The target, a bacterial penicillinase repressor, poses a problem of mixed chemistry. Its largely helical site sets phenylalanine and leucine side chains beside polar and charged ones, so a binder must cover oily surface while satisfying hydrogen-bonding groups. The binder here is a nanobody with three binding loops, CDR1 to CDR3, numbered sequentially along the chain.

Target: MQLSNSEEQLMEHLWKLEKAFMKDLLEAYPEPKPATTTVATLLKRMIDKKFVAYNEFGNSREYYPLVEKTVYFSKHVNGLISSFFNNSASQFASFFTKGTNLSASELEELRKIIDSEIQKKKK

Starting nanobody: QVQLVESGGGLVQAGASLRLSCAASGSLSDYKYNVVGWYRQAPGKQRELVAAILLGYDITNYADSVKGRFTISRDRAKNMVYLQMNSLKPEDTAVYYCNFNENTYEGGYQSWGQGTQVTVSS

Structure prediction before any mutation:
Amino acid sequence: MQLSNSEEQLMEHLWKLEKAFMKDLLEAYPEPKPATTTVATLLKRMIDKKFVAYNEFGNSREYYPLVEKTVYFSKHVNGLISSFFNNSASQFASFFTKGTNLSASELEELRKIIDSEIQKKKK
Amino acid sequence: QVQLVESGGGLVQAGASLRLSCAASGSLSDYKYNVVGWYRQAPGKQRELVAAILLGYDITNYADSVKGRFTISRDRAKNMVYLQMNSLKPEDTAVYYCNFNENTYEGGYQSWGQGTQVTVSS
């Protein structure tokens, strides 16, 4: 199962809010805002796909994500490394570091993360 | 699963141009993480990625050996992906394959075309 582009846009809003009523979701959209019925349709599909759940509070539903943003995007990154970057983590890293204009300090933080992961692999 | 058919291969002289086409059965998904790639395989060599396009963003990537000479592009209305090959060299002689990689949360699938022969004579 996968989210459509429209469902993923809504999911991005929900991840940022962590939990949200319909009103909160509508306010998160830029102008022009979608109709309430459009968002309700997307939420129903996302609930059916098991990406979203809700709790009931009186007459209102508070929606929350069932899948963490980092888990969702890490799966897509692996596929991109394979199919777009020719199975080359170094091509991916070069693309990322060149495209984001990271400072020397930010590059040092990335190096520390990489070093930590290397030590984990040696165990 | 989408099915892919390549066309446009042939025998050409060095320095010539060719345009390869990849026709997809049904619509290629608008899903932004899906990738179409052109691969090639020369006799006795491994299949190598030549060019790729990330469908959601139309961002492209090229092998160093073809950068500046080859261009990948798409026509969304015709459900087609193209490889424009300019300044062809004998080293470009290979079978060229179109590949679709569906890149979903649950893993997705790959589809390969049957390939089209490109032969570049000196």
């Amino acid at each position: 199962m996968q989210l459509s582009n429209s469902e993923e846009q809504l999911m991005e809003h929900l991840w940022k809010l962590e939990k949200a009523f319909m009103k909160d979701l509508l306010e998160a959209y830029p102008e022009p805002k979608p109709a309430t019925t459009t968002v309700a349709t997307l939420l129903k599909r996302m609930i059916d796909k098991k990406f979203v759940a809700y709790n009931e509070f009186g007459n209102s539903r508070e929606y929350y994500p069932l899948v963490e943003k980092t888990v969702y995007f890490s799966k897509h990154v692996n596929g991109l490394i394979s199919s777009f970057f020719n199975n080359s983590a170094s091509q991916f890293a070069s693309f990322f570091t060149k495209g984001t204009n990271l400072s020397a300090s930010e590059l040092e933080e990335l190096r520390k993360i990489i070093d930590s992961e290397i030590q984990k692999k040696k165990k | 699963q989408v099915q892919l058919v390549e066309s446009g291969g042939g025998l050409v002289q060095a320095g010539a141009s060719l345009r390869l086409s990849c026709a997809a059965s049904g619509s290629l998904s608008d899903y932004k993480y899906n990738v179409v790639g052109w691969y090639r395989q020369a006799p006795g060599k491994q299949r190598e990625l030549v060019a790729a396009i990330l469908l959601g963003y139309d961002i492209t990537n090229y092998a160093d050996s073809v950068k500046g000479r080859f261009t990948i592009s798409r026509d969304r209305a015709k459900n087609m992906v193209y490889l424009q090959m300019n300044s062809l060299k004998p080293e470009d002689t290979a079978v060229y394959y179109c590949n679709f990689n569906e890149n979903t949360y649950e893993g997705g699938y790959q589809s390969w075309g049957q390939g089209t022969q490109v032969t570049v004579s000196s």

All structures are modelled, so every effect on binding is a prediction rather than a measurement. Mutations are always in the binder, and each variant is compared with the parent sequence, the best design so far.

## Variant 1: CDR2 and CDR3

Problem: Binder Ile53 grazes target Phe84, Tyr105 lies against target Phe51, Val67, Tyr72 and Lys75, and Glu106 hydrogen-bonds to the target's Met1 backbone. What do I53P, Y105V and E106R do together?

Solution: Predicted affinity decreases, and no reliable bound structure emerges. Valine probably covers too little of the tyrosine's patch, though the proline or charge reversal could also be responsible.

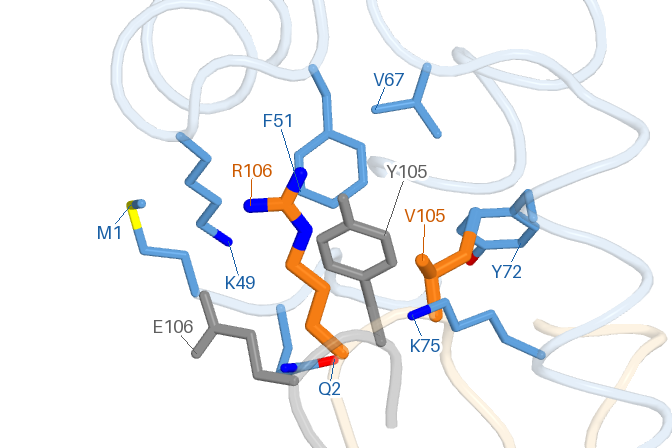
Y105V and E106R near target Met1, Phe51, Val67, Tyr72 and Lys75, with old side chains gray, new ones orange and target residues blue. The close-ups each come from a single predicted structure, whose polar contacts are dashed; the text counts only contacts that most of the models share.

## Variant 2: position 33

Problem: In CDR1, Tyr33 hydrogen-bonds to target Glu8 and rests on Phe73 and His76. How does Y33N fare?

Solution: It is predicted to weaken binding, leaving the placement uncertain. Asparagine can hydrogen-bond, but likely lacks the reach and flat surface to serve all three partners.

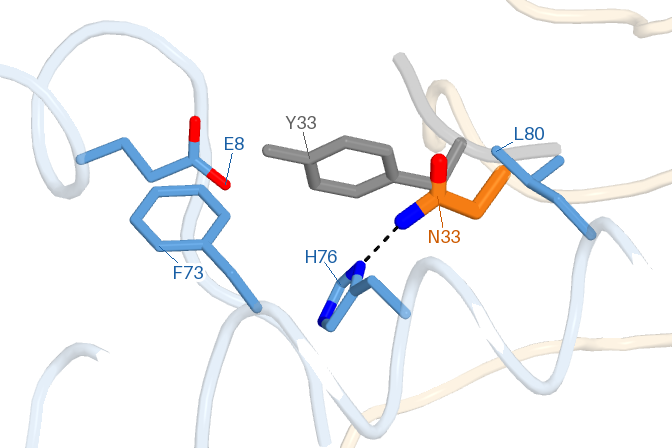
Y33N beside target Glu8, Phe73 and His76.

## Variant 3: CDR1 and CDR2

Problem: Tyr33 contacts target Glu8, Phe73 and His76, while Ile53 brushes target Phe84 and Leu54 covers target Leu80 and Phe84. What follows from Y33H, I53R and L54Q?

Solution: The combination is predicted to be harmful and gives no dependable complex. Polar groups may suit the oily Leu80 and Phe84 poorly, but the ring change at 33 confounds that reading.

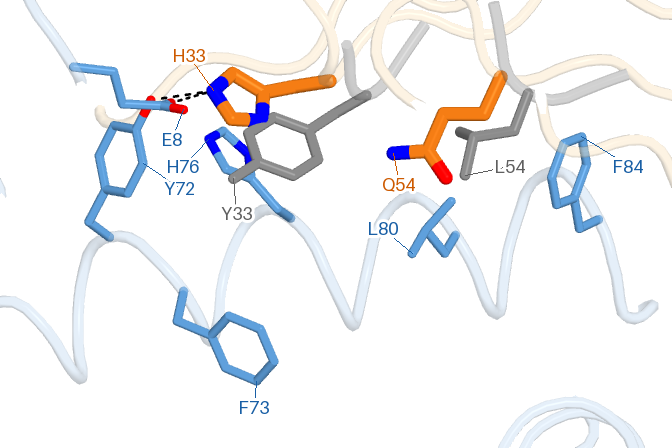
Y33H and L54Q among target Glu8, His76, Leu80 and Phe84.

## Variant 4: position 105

Problem: Tyr105 spans target Phe51, Val67, Tyr72 and Lys75. What happens with Y105E?

Solution: Predicted affinity decreases, with no convincing binding geometry. Glutamate could in principle pair with Lys75, but this mostly nonpolar patch seems to prefer a ring to a charge.

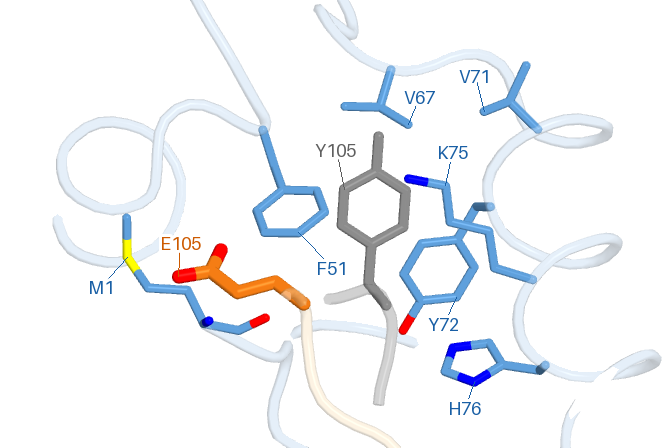
Y105E, overlaid on the parent's pose, near target Phe51, Val67, Tyr72 and Lys75.

## Variant 5: position 52

Problem: In CDR2, Ala52 sits against target Phe84. What is the effect of A52D?

Solution: The mutation is predicted to weaken binding, and the model cannot place the binder confidently. Burying a carboxylate against phenylalanine would strip away its water without offering a polar partner.

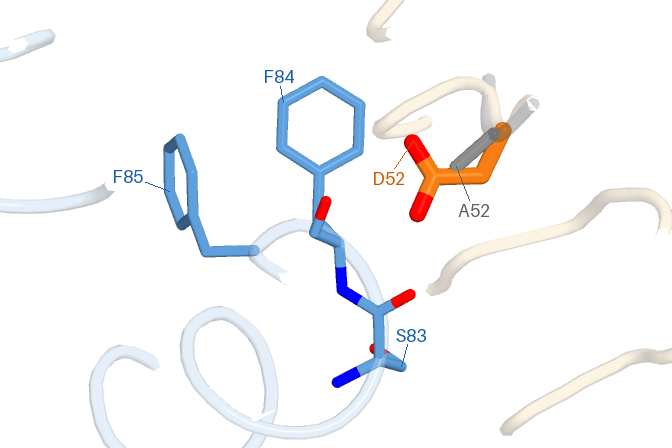
A52D, overlaid on the parent's pose, beside target Ser83, Phe84 and Phe85.

## Variant 6: positions 59 and 108

Problem: Ile59 in CDR2 only skims target Phe84 and Phe95, and Gly108 in CDR3 has no consistent contact. What do I59L and G108D bring?

Solution: Predicted affinity increases greatly, and this becomes the parent sequence. Leu59 now packs against target Phe95 and Asp108 against target Gly79. Binder Asn103 gains a hydrogen bond to target His76 as Tyr31 loses one. Leucine's different branching may fit the phenyl ring better, although neither mutation is tested alone.

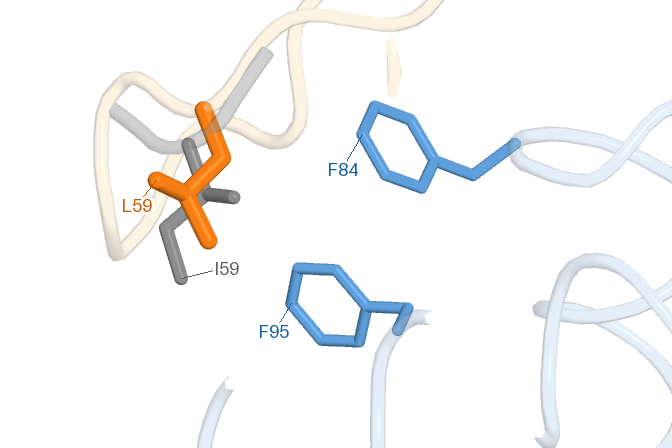
I59L beside target Phe84 and Phe95.

## Variant 7: all three loops

Problem: Lys32 forms a salt bridge with target Glu8 and a backbone hydrogen bond to Asn5. Gly56 has no steady partner, and Glu106 bonds to the target's Met1 backbone. How do K32Y, G56Y and E106D perform?

Solution: They are predicted to strengthen binding, and all are carried forward. Tyr32 keeps the backbone bond, lies over target Asn5 and Glu8, and hydrogen-bonds to Gln9. Tyr56 just reaches Asn5, while Asp106 retains the Met1 contacts. Tyr32's broader coverage plausibly outweighs the lost salt bridge, but its share is not isolated.

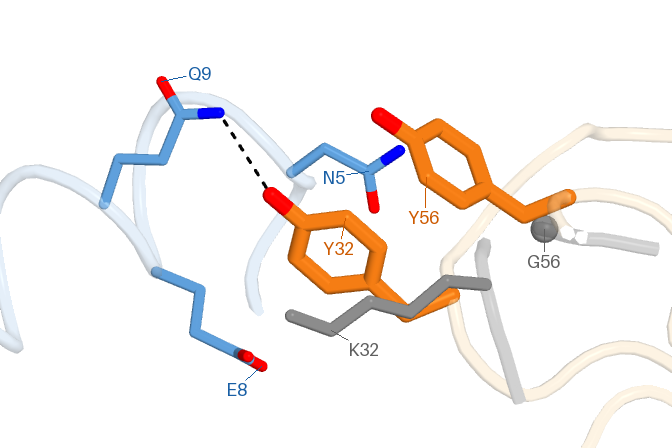
K32Y and G56Y near target Asn5, Glu8 and Gln9.

## Variant 8: positions 33 and 35

Problem: Tyr33 engages target Glu8 and His76, and Val35 rests on target Ser83 and Phe84. What comes of Y33N with V35T?

Solution: Predicted affinity decreases sharply, without a trustworthy pose. Y33N is already unfavorable alone, and threonine may add a cost by bringing a hydroxyl toward Phe84.

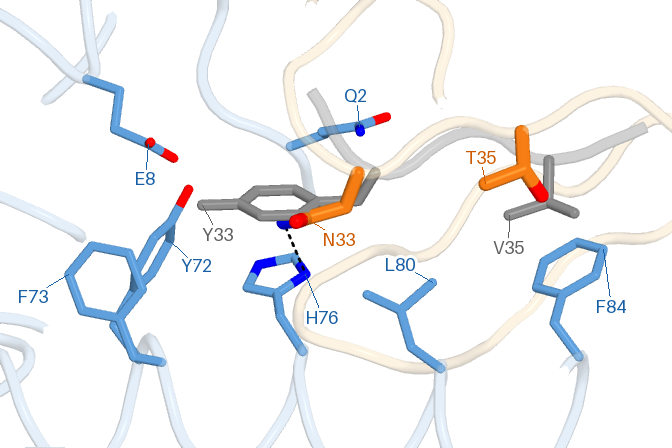
Y33N and V35T near target Glu8, His76 and Phe84.

## Variant 9: position 33

Problem: Tyr33 both hydrogen-bonds to target Glu8 and packs against Glu8 and His76. What does Y33M do?

Solution: It is predicted to be very harmful. Met33 touches target His76 and Leu80 but cannot supply the Glu8 bond, and neighboring Tyr32 loses its bond to target Gln9. Hydrophobic bulk alone appears insufficient.

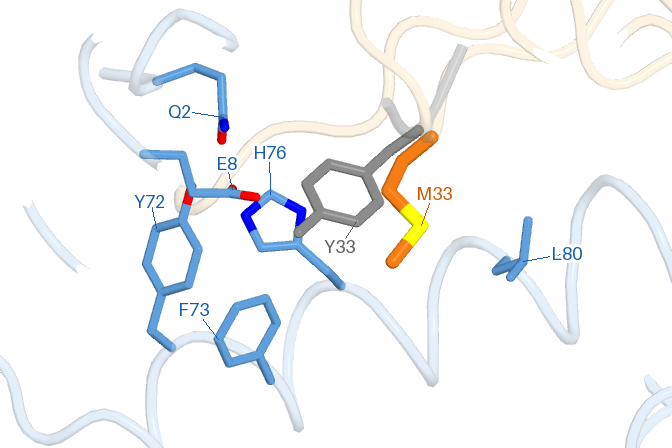
Y33M among target Glu8, His76 and Leu80.

## Variant 10: position 31

Problem: In the current parent sequence, CDR1's Tyr31 leans on target Ser4. What does Y31G change?

Solution: Predicted affinity increases, and the glycine is kept. Gly31 hardly touches target Asn5, and binder Asn103 loses some contact with target His76 and Gly79, so the contacts do not explain the gain. Glycine might relieve strain in the loop.

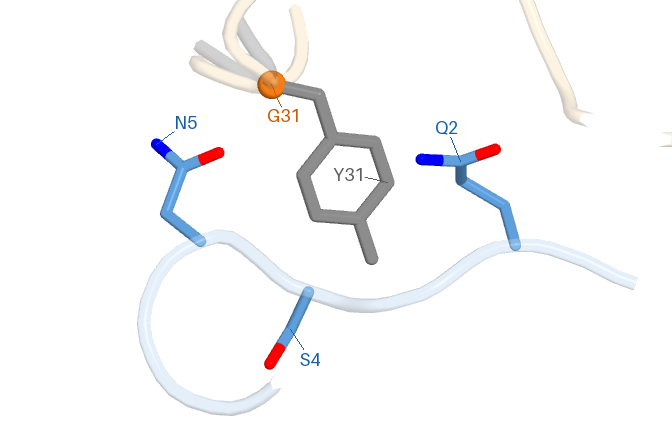
Y31G near target Gln2, Ser4 and Asn5.

## Variant 11: positions 54, 101 and 105

Problem: Leu54 meets target Phe84, Asn101 meets target Ser83, and Tyr105 covers the target patch around Phe51. What results from L54I, N101H and Y105A?

Solution: Together they are predicted to weaken binding severely, and no credible complex forms. Removing the ring at 105 is a likely cause, in line with variant 4, though the other mutations may contribute.

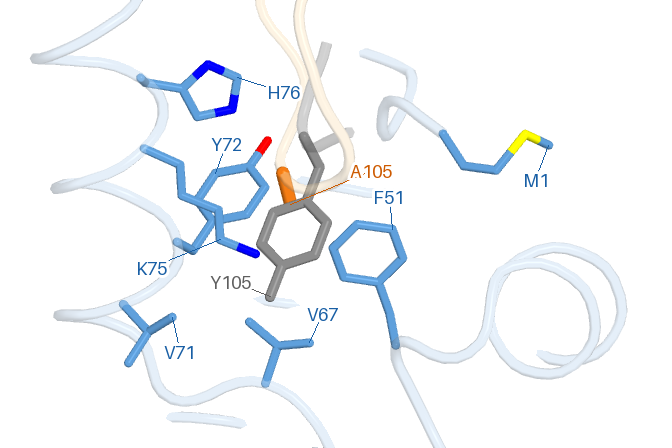
Y105A facing target Phe51, Val67, Tyr72 and Lys75.

## Variant 12: positions 56, 60 and 104

Problem: Tyr56 and Thr60 lightly touch target Asn5 and Phe84, respectively, and Thr104 rests on target Gln2. How do Y56S, T60L and T104P fare?

Solution: Predicted affinity decreases steeply, with the pose unresolved. Proline restricts the backbone and could misplace the adjacent Tyr105, but the three effects cannot be separated.

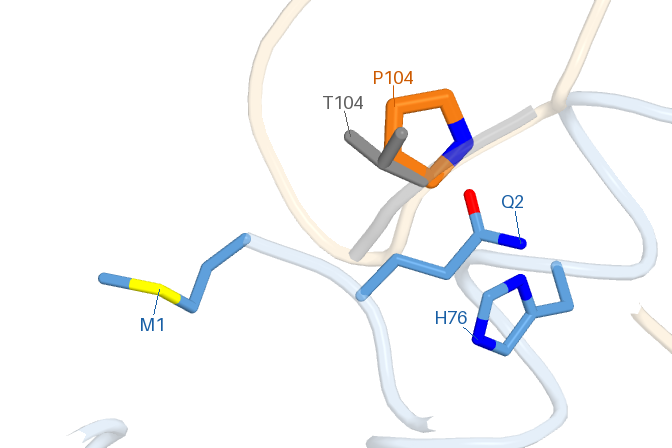
T104P near target Met1, Gln2 and His76.

## Variant 13: positions 106 and 108

Problem: Asp106 bonds to the target's Met1 backbone, and Asp108 now only grazes target Gly79. What do D106E and D108N do?

Solution: This pair is predicted to be very harmful. Both positions keep their contacts, yet binder Asn103 loses its hydrogen bonds to target His76. The extra length or lost charge may shift CDR3 indirectly.

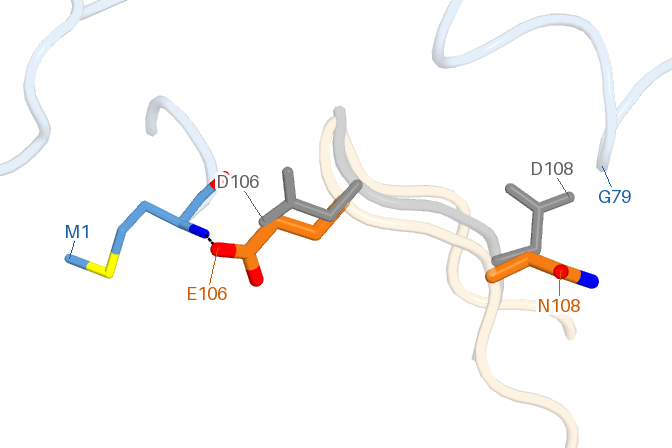
D106E and D108N with target Met1 and Gly79.

## Variant 14: position 33

Problem: Tyr33 hydrogen-bonds to the negatively charged target Glu8 and packs against Glu8, Phe73 and His76. What happens with Y33R?

Solution: Predicted affinity decreases substantially. Arg33 makes a salt bridge with Glu8, bonds to His76 and touches Leu80, but the Phe73 contact goes, as does binder Tyr32's bond to target Gln9. Charge pairing apparently cannot replace the ring's fit.

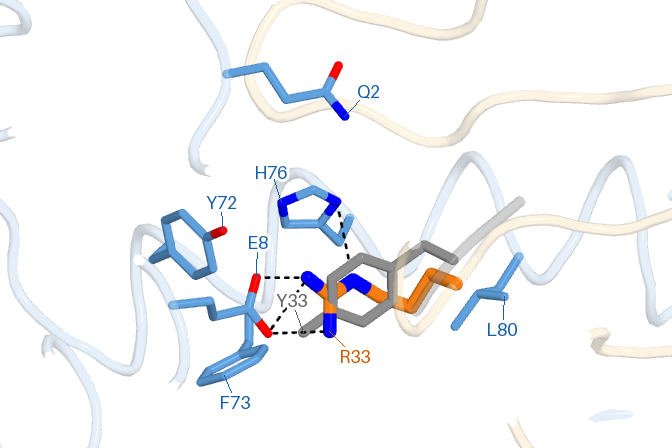
Y33R among target Glu8, Phe73, His76 and Leu80.

## Variant 15: positions 31 and 33

Problem: Gly31 skims target Asn5, while Tyr33 contacts target Glu8, Phe73 and His76. How do G31L and Y33L compare?

Solution: They are predicted to weaken binding greatly, and the binder finds no reliable position. Leucine at 33 has no hydroxyl for Glu8, and renewed bulk at 31 may undo glycine's benefit.

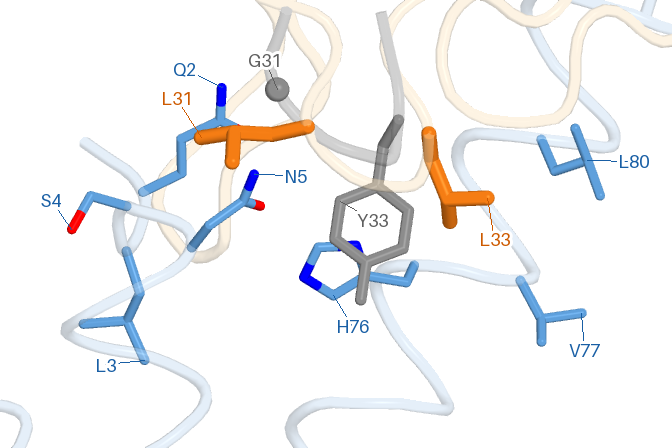
G31L and Y33L near target Ser4, Asn5 and His76.

## Variant 16: positions 32, 60 and 105

Problem: Tyr32 engages target Asn5, Glu8 and Gln9, Thr60 brushes target Phe84, and Tyr105 fills the target patch around Phe51. What follows from Y32G, T60I and Y105F?

Solution: A large decrease in affinity is predicted. Phe105 preserves the packing and adds target Val71, and Ile60 remains marginal. Gly32 retains only the backbone bond to Asn5, making the missing Tyr32 side chain the likeliest cause.

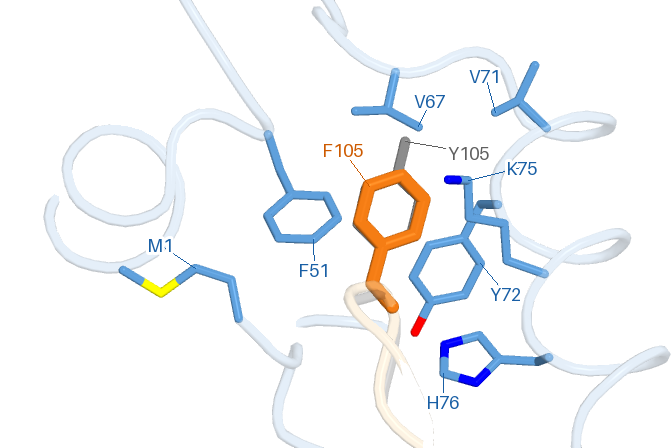
Y105F against target Phe51, Val67, Val71, Tyr72 and Lys75.

## Variant 17: positions 32 and 103

Problem: Tyr32 contacts target Asn5, Glu8 and Gln9, and Asn103 hydrogen-bonds to the backbone and side chain of target His76. What do Y32K and N103D do?

Solution: The mutations are predicted to be very harmful. Lys32 restores the Glu8 salt bridge but gives up Asn5 and Gln9. Asp103 still bonds to His76, though not to its backbone, probably because aspartate lacks asparagine's donor group. Either loss could matter.

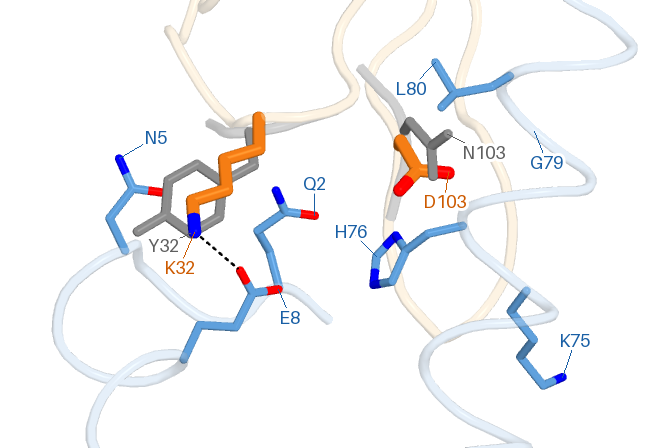
Y32K and N103D near target Asn5, Glu8 and His76.

## Variant 18: positions 32 and 33

Problem: Tyr32 and Tyr33 both touch target Glu8, with Asn5, Gln9, Phe73 and His76 around them. What is the effect of Y32D and Y33N?

Solution: Predicted affinity decreases markedly, and no dependable structure results. Both rings are gone, and Asp32 may also repel Glu8.

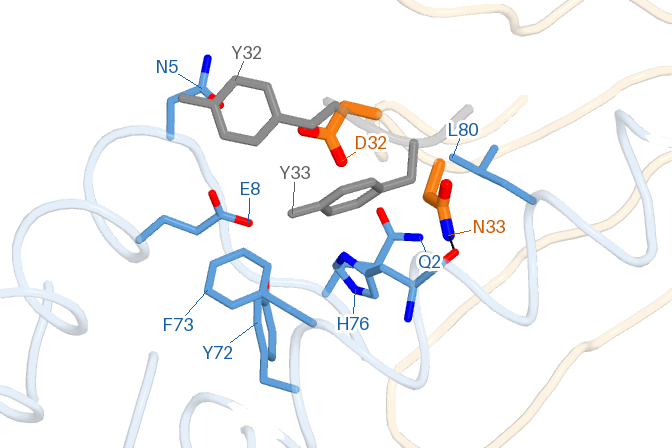
Y32D and Y33N near target Asn5, Glu8, Phe73 and His76.

## What the predictions favor

The best design is variant 10, carrying Y31G, K32Y, G56Y, I59L, E106D and G108D. Its predicted binding is far stronger than the starting nanobody's, with moderate confidence in the modelled interface.

Final nanobody: QVQLVESGGGLVQAGASLRLSCAASGSLSDGYYNVVGWYRQAPGKQRELVAAILLYYDLTNYADSVKGRFTISRDRAKNMVYLQMNSLKPEDTAVYYCNFNENTYDGDYQSWGQGTQVTVSS

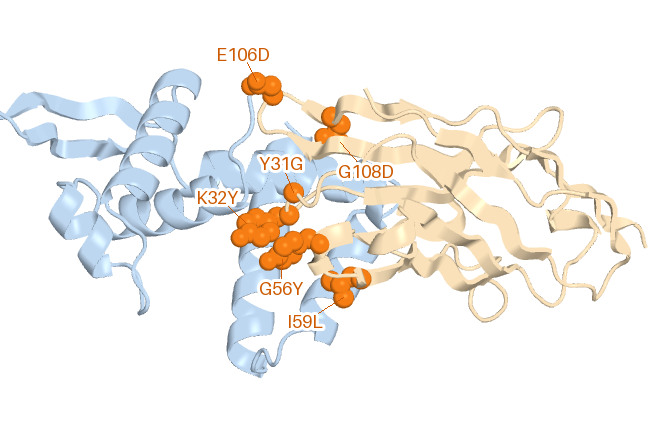
The final complex, with the target pale blue, the binder pale orange and mutated side chains as orange spheres.

The predictions favor tyrosines at binder positions 32 and 33, combining ring packing with hydrogen bonds to target Gln9 and Glu8, and glycine at 31. Position 105 appears to need an aromatic ring for target Phe51, Val67, Tyr72 and Lys75. Nonpolar Val35, Ala52 and Leu54 cover target Phe84, and Leu59 meets target Phe95. In CDR3, the favored set is Asn103 for target His76 with aspartates at 106 and 108, although these are only tested in combinations.

The models argue against replacing Tyr33, even to gain a salt bridge, against shrinking the rings at 32 or 105, and against putting an acidic side chain at 52 or 105, where the target is largely oily.